Designing a minibinder against a MafI family immunity protein

A surface that mixes acidic, neutral polar and hydrophobic side chains poses a chemical problem: a binder must cover the greasy groups without stripping water from charges it cannot pair. This largely helical site on a MafI family immunity protein from Cupriavidus was such a surface, and the binder was a 66-residue miniprotein. All structures and binding outcomes here were predicted by computation, and none was measured.

Target sequence: MSELSTVEAILAAVLDEVVSAFPDDTVKNVQNLLDHGEPGIALETLCTQLVEYRLEVSPEIKSRLRAAADLMGMSITDLDGPSCQL

Starting binder: SPKPVSEDAVETLLGAFEAAVDRGIRNQAEKDFIIRIAKYILAANPDLPEHLRRQAERILARAEAQ

Backbone model:
């Protein structure tokens, strides 16, 4: 399984776990970004909205989001910094 | 050079950003994200349909004003 397909599988599983958490179209929008080849922007959008709505996510979800970021070579700061209070 | 963002992804992002700007941007991190990604879309898509280009530019102007 390619690293990109692994990232997509991780993010899709996280979206399924948070499908009811958002009062807006966030889950649909993030899924659309994944479906159109933008997993990096999808991850950033998801993290930004988790912070925006102050949603508490389990350590398991945080670990999955960190794993997806690591596979894409993205900054860990997005997950641990002030803009992402996971 | 950056890879173009698909038009469907652009439509998704600009719709979400316009809704955020309409509501009122809540903090600096949200503002910075909107501005960064809208600028990236404009740079990565030189052939963007005019209505999407105008939408992105409108979002940038409104986000920078908040």
């Amino acid at each position: 399984m390619s690293e990109l397909s692994t990232v997509e599988a991780i993010l899709a599983a996280v979206l399924d776990e948070v499908v009811s958490a958002f009062p807006d179209d966030t889950v649909k929008n993030v899924q659309n970004l994944l479906d159109h080849g933008e997993p990096g922007i999808a991850l950033e959008t998801l993290c930004t909205q988790l912070v925006e709505y102050r949603l508490e996510v389990s350590p398991e979800i945080k670990s999955r989001l960190r794993a997806a970021a690591d596979l894409m070579g993205m900054s860990i700061t997005d997950l641990d910094g002030p803009s992402c209070q996971l | 050079s950056p890879k173009p963002v698909s038009e469907d992804a652009v439509e998704t992002l600009l719709g979400a950003f316009e809704a955020a700007v309409d509501r009122g941007i809540r903090n600096q991190a949200e503002k910075d994200f909107i501005i960064r990604i809208a600028k990236y879309i404009l740079a990565a898509n030189p052939d963007l349909p005019e209505h999407l280009r105008r939408q992105a530019e409108r979002i940038l102007a409104r986000a920078e004003a908040q």

At the start, binder Val5, in a loop, lay against target Glu38. On the binder's first helix, Asp8 met target His36, Thr12 met target Asn29, and Leu13 met target Leu33 and Ile41. Binder Arg23 and Arg26 formed salt bridges with target Glu52. On the second helix, Phe33 covered target Glu44, Thr45 and Thr48, while binder Arg36 paired with target Glu44.

Below, residues belong to the binder unless marked as the target's. Each design was made from and compared with the reference, meaning the best design up to that point.

1. Asp8Pro was predicted to be far better than the starting binder. Asp8 had packed against target His36 and hydrogen-bonded to it, whereas proline kept only the packing. The salt bridge from Arg23 to target Glu52 also disappeared, so the contacts did not explain the gain. Proline may have steadied the start of the helix, or helped by removing a negative charge near an acidic surface. This design became the reference.

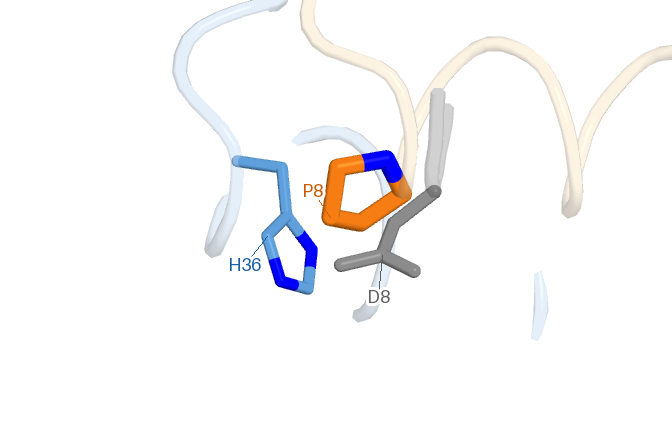
Asp8Pro beside target His36, with the old side chain gray, the new one orange and the target blue. Throughout, dashed lines are the polar contacts of just the one model drawn; the text goes by what most predictions agree on, which may be fewer bonds.

2. The Leu13Val variant was expected to bind less strongly than the reference. Leucine had reached both target Leu33 and Ile41, but valine, one carbon smaller, reached only the former. Poorer coverage of this hydrophobic patch was the likely cost, and Leu13 stayed.

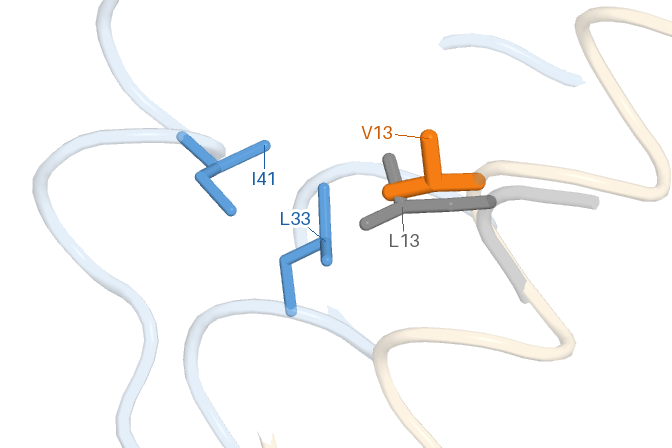
Leu13Val with target Leu33 and Ile41.

3. The binder bearing Thr12Ile fell far below the reference in the predictions. Thr12 had nestled against target Asn29, Asn32 and Leu33, and with isoleucine the binder could not be placed reliably. This partly polar spot may have had little room for a larger, wholly nonpolar group.

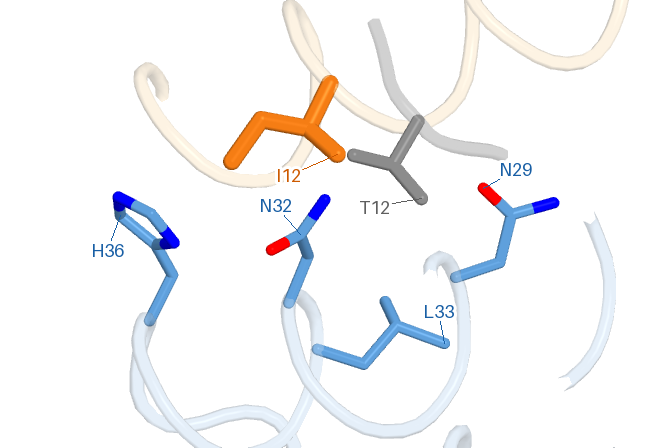
Thr12Ile with target Asn29, Asn32, Leu33 and His36.

4. For Leu13Asp, Asn27Arg and Phe33Glu together, the predicted advantage lay heavily with the reference. No dependable complex emerged. Plausibly, Asp13 brought a charge to hydrophobic target Leu33 and Ile41, and binder Glu33 repelled target Glu44. Asn27 had only grazed target Glu52, but the three effects could not be separated.

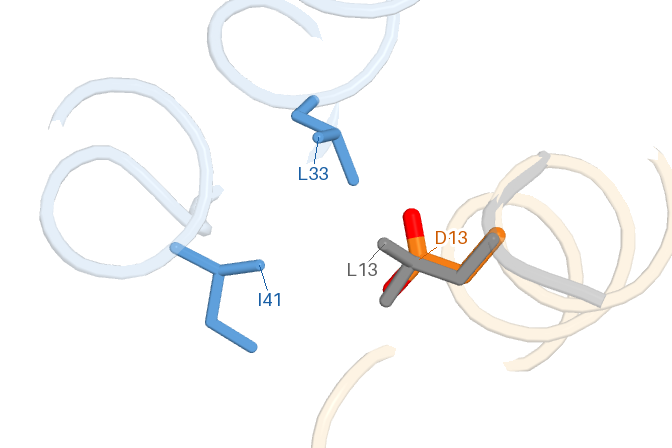
Leu13Asp, overlaid on the earlier design's pose, with target Leu33 and Ile41.

5. After Leu13Val, Ala16Val and Phe33Asn, predicted affinity was about level with the reference. The binder shifted, and Val13 now reached both target Leu33 and Ile41. Val16 packed against target Asn29, Thr45 and Gln49, where alanine had made little contact. Position 33 traded packing on target Glu44 and Thr45 for a hydrogen bond and packing with target Thr48. These contacts, with new ones from Ala9, Thr12 and Phe17, may have offset the smaller residue at 13. The reference was unchanged.

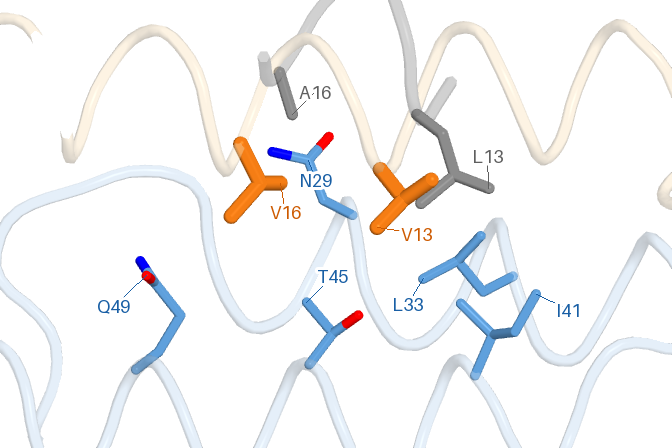
Leu13Val and Ala16Val with target Asn29, Leu33, Ile41, Thr45 and Gln49.

6. Asn27Thr was computed to be better than the reference. In the loop between the helices, threonine hydrogen-bonded to target Glu52, which asparagine had scarcely reached. Arg23 regained its salt bridge to that glutamate, and Glu30 settled against target Thr48 and Glu52. A hydroxyl is a good donor to a carboxylate and may have anchored the loop. This design became the reference.

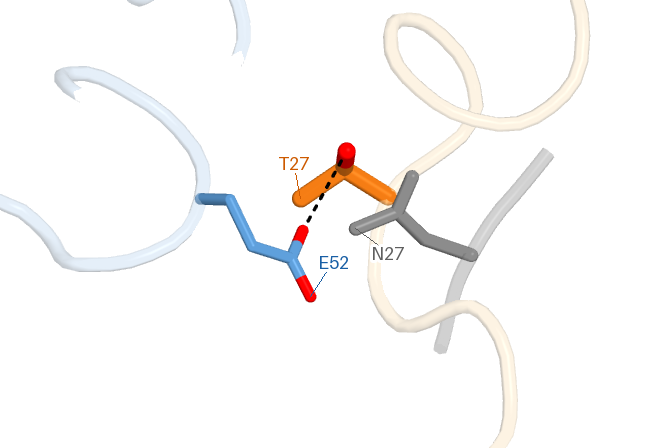
Asn27Thr with target Glu52.

7. The variant with Lys3Glu, Leu13Pro and Arg23Leu was expected to bind far less strongly. Its position on the target was uncertain. Proline within a helix breaks backbone hydrogen bonding, and here it also replaced the leucine covering target Leu33 and Ile41. Leu23 could not form arginine's salt bridge to target Glu52. Either change could have hurt, and an effect of Glu3, near target Gly37, could not be excluded.

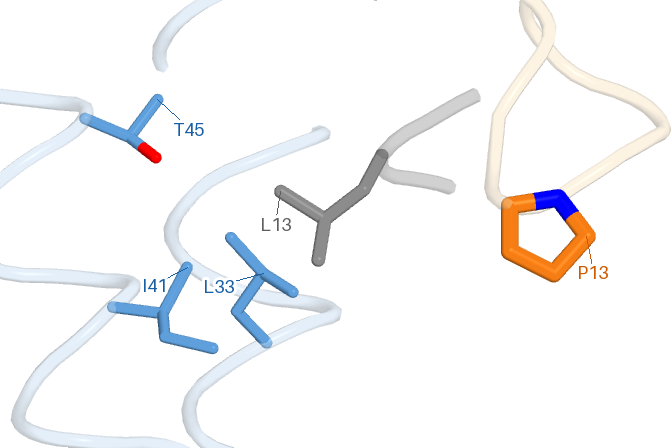
Leu13Pro, overlaid on the earlier design's pose, with target Leu33, Ile41 and Thr45.

8. The binder bearing Val5Glu, Ser6Leu and Arg26Tyr greatly underperformed the reference in the predictions. It had no convincing bound arrangement. Val5 had rested on target Glu38, so glutamate there may have been repelled. However, Ser6 had skirted target His36 and Glu38, and binder Arg26 had lain against target Glu52, so their replacement may also have mattered.

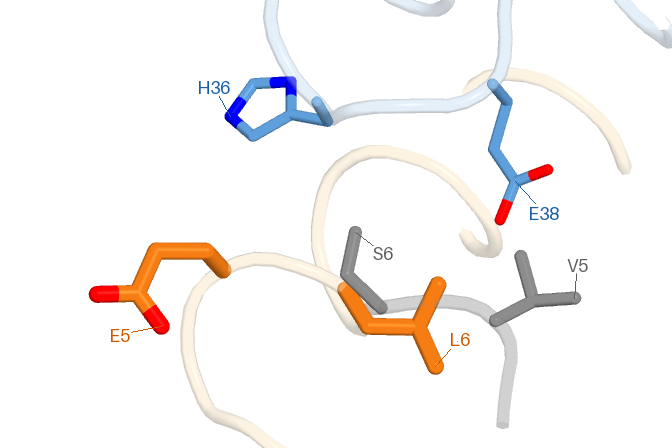
Ser6Leu and Val5Glu, overlaid on the earlier design's pose, with target His36 and Glu38.

9. With Val5Leu, Glu30Leu and Phe33Asn, the predicted advantage went to the variant. Leu5 kept the contact with target Glu38 and extended to target Ile41. Leu30 still packed against target Thr48 and Glu52, but no longer set a negative charge beside the latter. Asn33 retained only target Thr48 among phenylalanine's partners, and the Arg23 salt bridge moved from target Glu52 to target Asp24. Added hydrophobic contact and reduced repulsion were plausible causes, although no mutation could be credited alone. All three entered the reference.

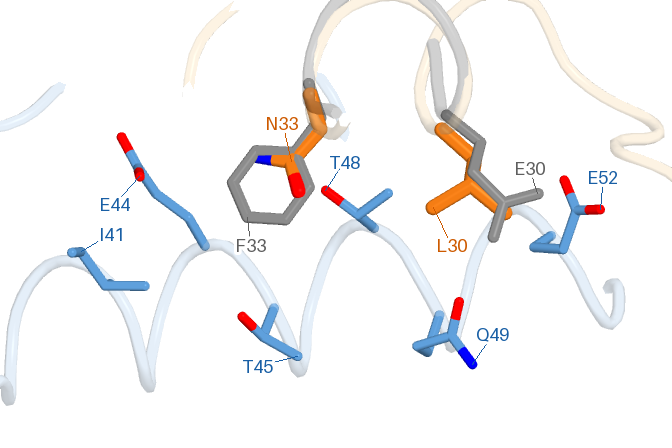
Glu30Leu and Phe33Asn with target Ile41, Glu44, Thr45, Thr48, Gln49 and Glu52.

10. After Leu5Lys, the binder showed a large predicted loss in affinity. Lysine might have paired with target Glu38, yet it held no lasting contact, and leucine's packing against target Glu38 and Ile41 was gone. Nonpolar contact seemed to matter more here than complementary charge.

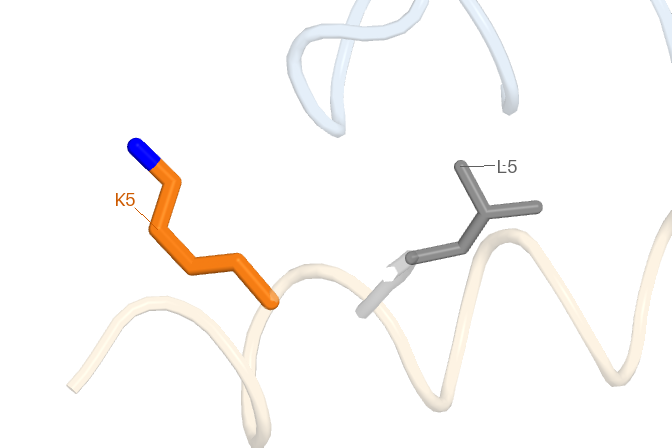
Leu5Lys, with the old binder overlaid on the new pose and no target residue close enough to draw.

11. Leu30Gln was computed to be worse than the reference. Glutamine stayed against target Glu52 and gained a hydrogen bond to target Gln49, but lost the packing on target Thr48. An interface hydrogen bond replaces bonds to water, so its net benefit may have been too small to cover that loss.

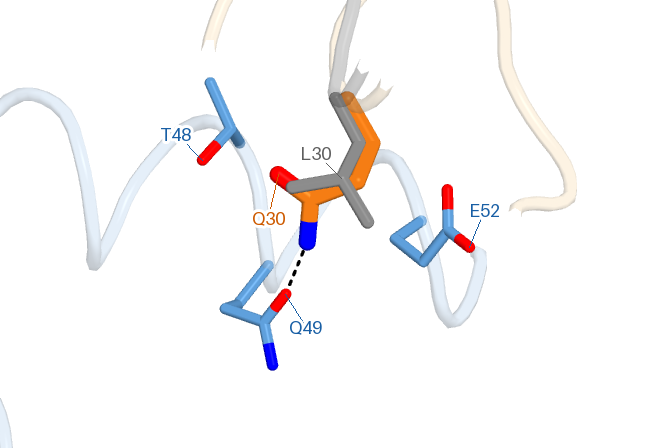
Leu30Gln with target Thr48, Gln49 and Glu52.

12. The Gly24Ala variant was expected to bind about as strongly as the reference. Either residue at this loop position only brushed target Glu52, so the added methyl group apparently had little to offer. Leu30 lost its contact with target Thr48 without evident cost, suggesting that this contact alone did not explain the previous result. Gly24 was retained.

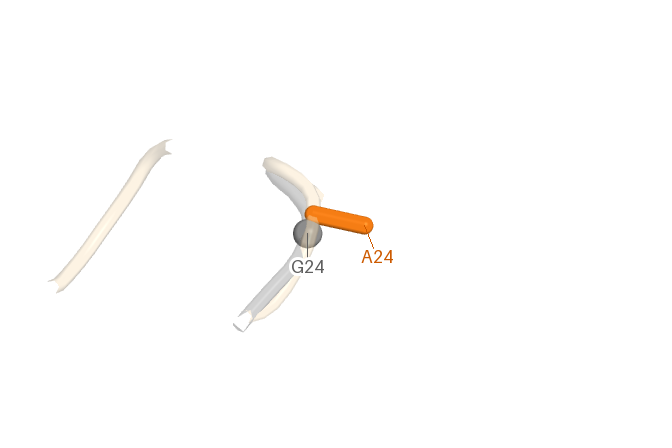
Gly24Ala, with no target residue close enough to draw.

13. The binder bearing Ala9Met, Ile25Met and Ile37Val was predicted to perform far below the reference. Met9 packed against target Leu33 and His36, which alanine had hardly touched. However, Pro8 lost target His36, and Thr12 lost target Asn29 and Leu33, suggesting that methionine crowded out its neighbors. Met25 remained peripheral, and Val37 lost isoleucine's faint contacts. Arg26 gained a hydrogen bond to the backbone of target Glu52 but also met the like charge of target Arg54. No single cause was isolated.

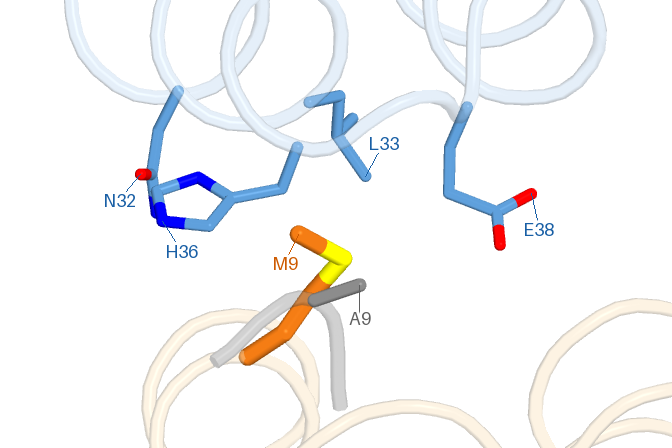
Ala9Met with target Asn32, Leu33, His36 and Glu38.

14. For Leu5Arg, Leu13Val and Arg26Lys, predicted binding strongly favored the reference. Arg5 formed a salt bridge with target Glu38 but gave up leucine's packing, while Val13 only skimmed target Leu33 and Ile41. Lys26 preserved arginine's contacts with target Glu52. The ion pair and a new contact between Ala16 and target Asn29 apparently could not make up for the poorly covered hydrophobic patch.

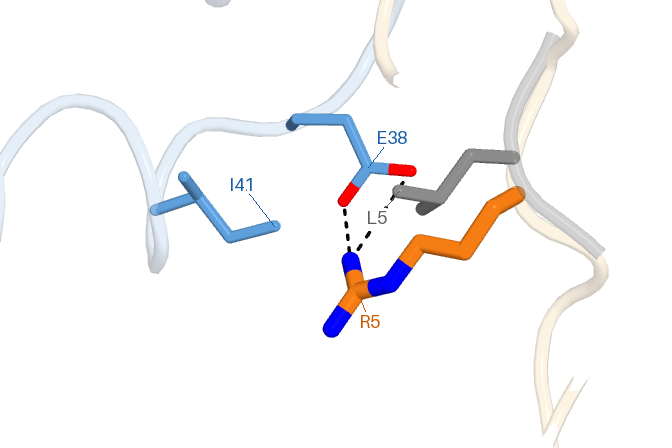
Leu5Arg with target Glu38 and Ile41.

15. After Thr12Lys, predicted affinity dropped far below that of the reference. The binder had no trustworthy placement. Lysine was probably too long for the space threonine occupied against target Asn29, Asn32 and Leu33, and nearby target Lys28 may have repelled it. Together with Thr12Ile, this suggested a size limit.

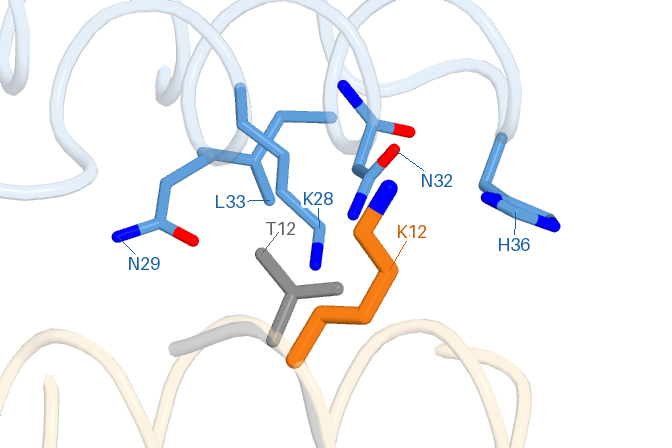
Thr12Lys, overlaid on the earlier design's pose, with target Lys28, Asn29, Asn32, Leu33 and His36.

16. Ala29Phe, Leu30Met and Asn33Phe together were computed to be roughly equivalent to the reference. Phe29 packed against target Val51, Met30 added target Gln49, and Phe33 recovered target Glu44 and Thr45. The contacts did not explain why this wider coverage brought no gain. The mutations were not kept.

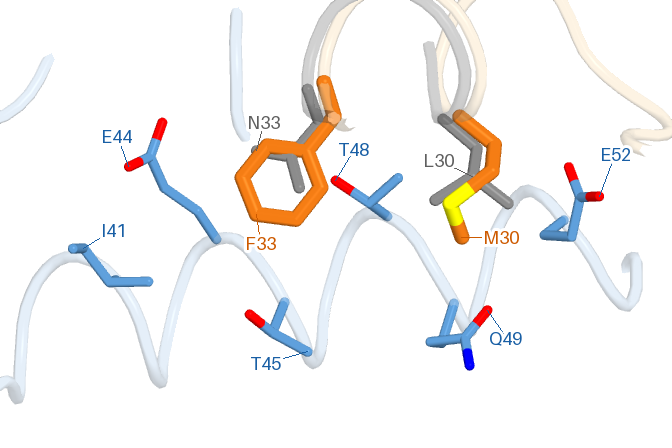
Leu30Met and Asn33Phe with target Ile41, Glu44, Thr45, Thr48, Gln49 and Glu52.

The best overall was design 9, which carried Val5Leu, Asp8Pro, Asn27Thr, Glu30Leu and Phe33Asn and ranked far above the starting binder in the predictions.

Final binder: SPKPLSEPAVETLLGAFEAAVDRGIRTQALKDNIIRIAKYILAANPDLPEHLRRQAERILARAEAQ

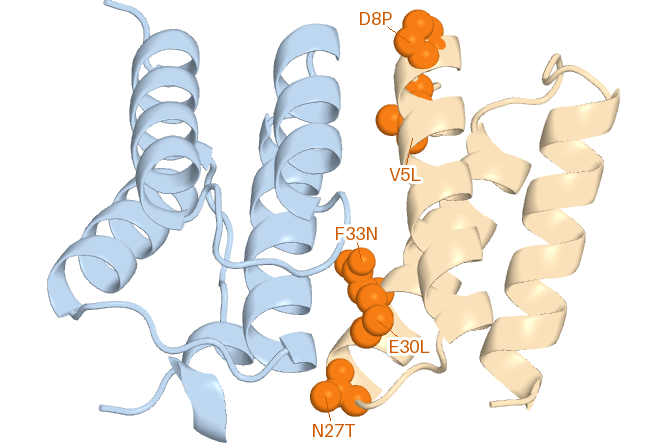
The final complex, with the target pale blue, the binder pale orange and side chains that differ from the start as orange spheres.

For this target, the predictions favored leucines at binder positions 5 and 13, together covering target Leu33, Glu38 and Ile41. Between them, they favored proline at 8 against target His36 and a compact threonine at 12. Around target Glu52, they preferred a hydrogen-bonding threonine at 27 and a nonpolar residue such as leucine at 30, with Arg26 packed alongside. Arg23 and Arg36 supplied salt bridges to target Asp24 and Glu44, although neither was tested alone. Position 33 accommodated asparagine or phenylalanine in the combinations tried.

The predictions disfavored larger residues at 12, lysine at 5, glutamine at 30 and a shortened side chain at 13 without compensating contacts. Less certainly, because the mutations came in groups, they argued against other charges at 5, bulk at 9, aspartate or proline at 13, and an acid at 33.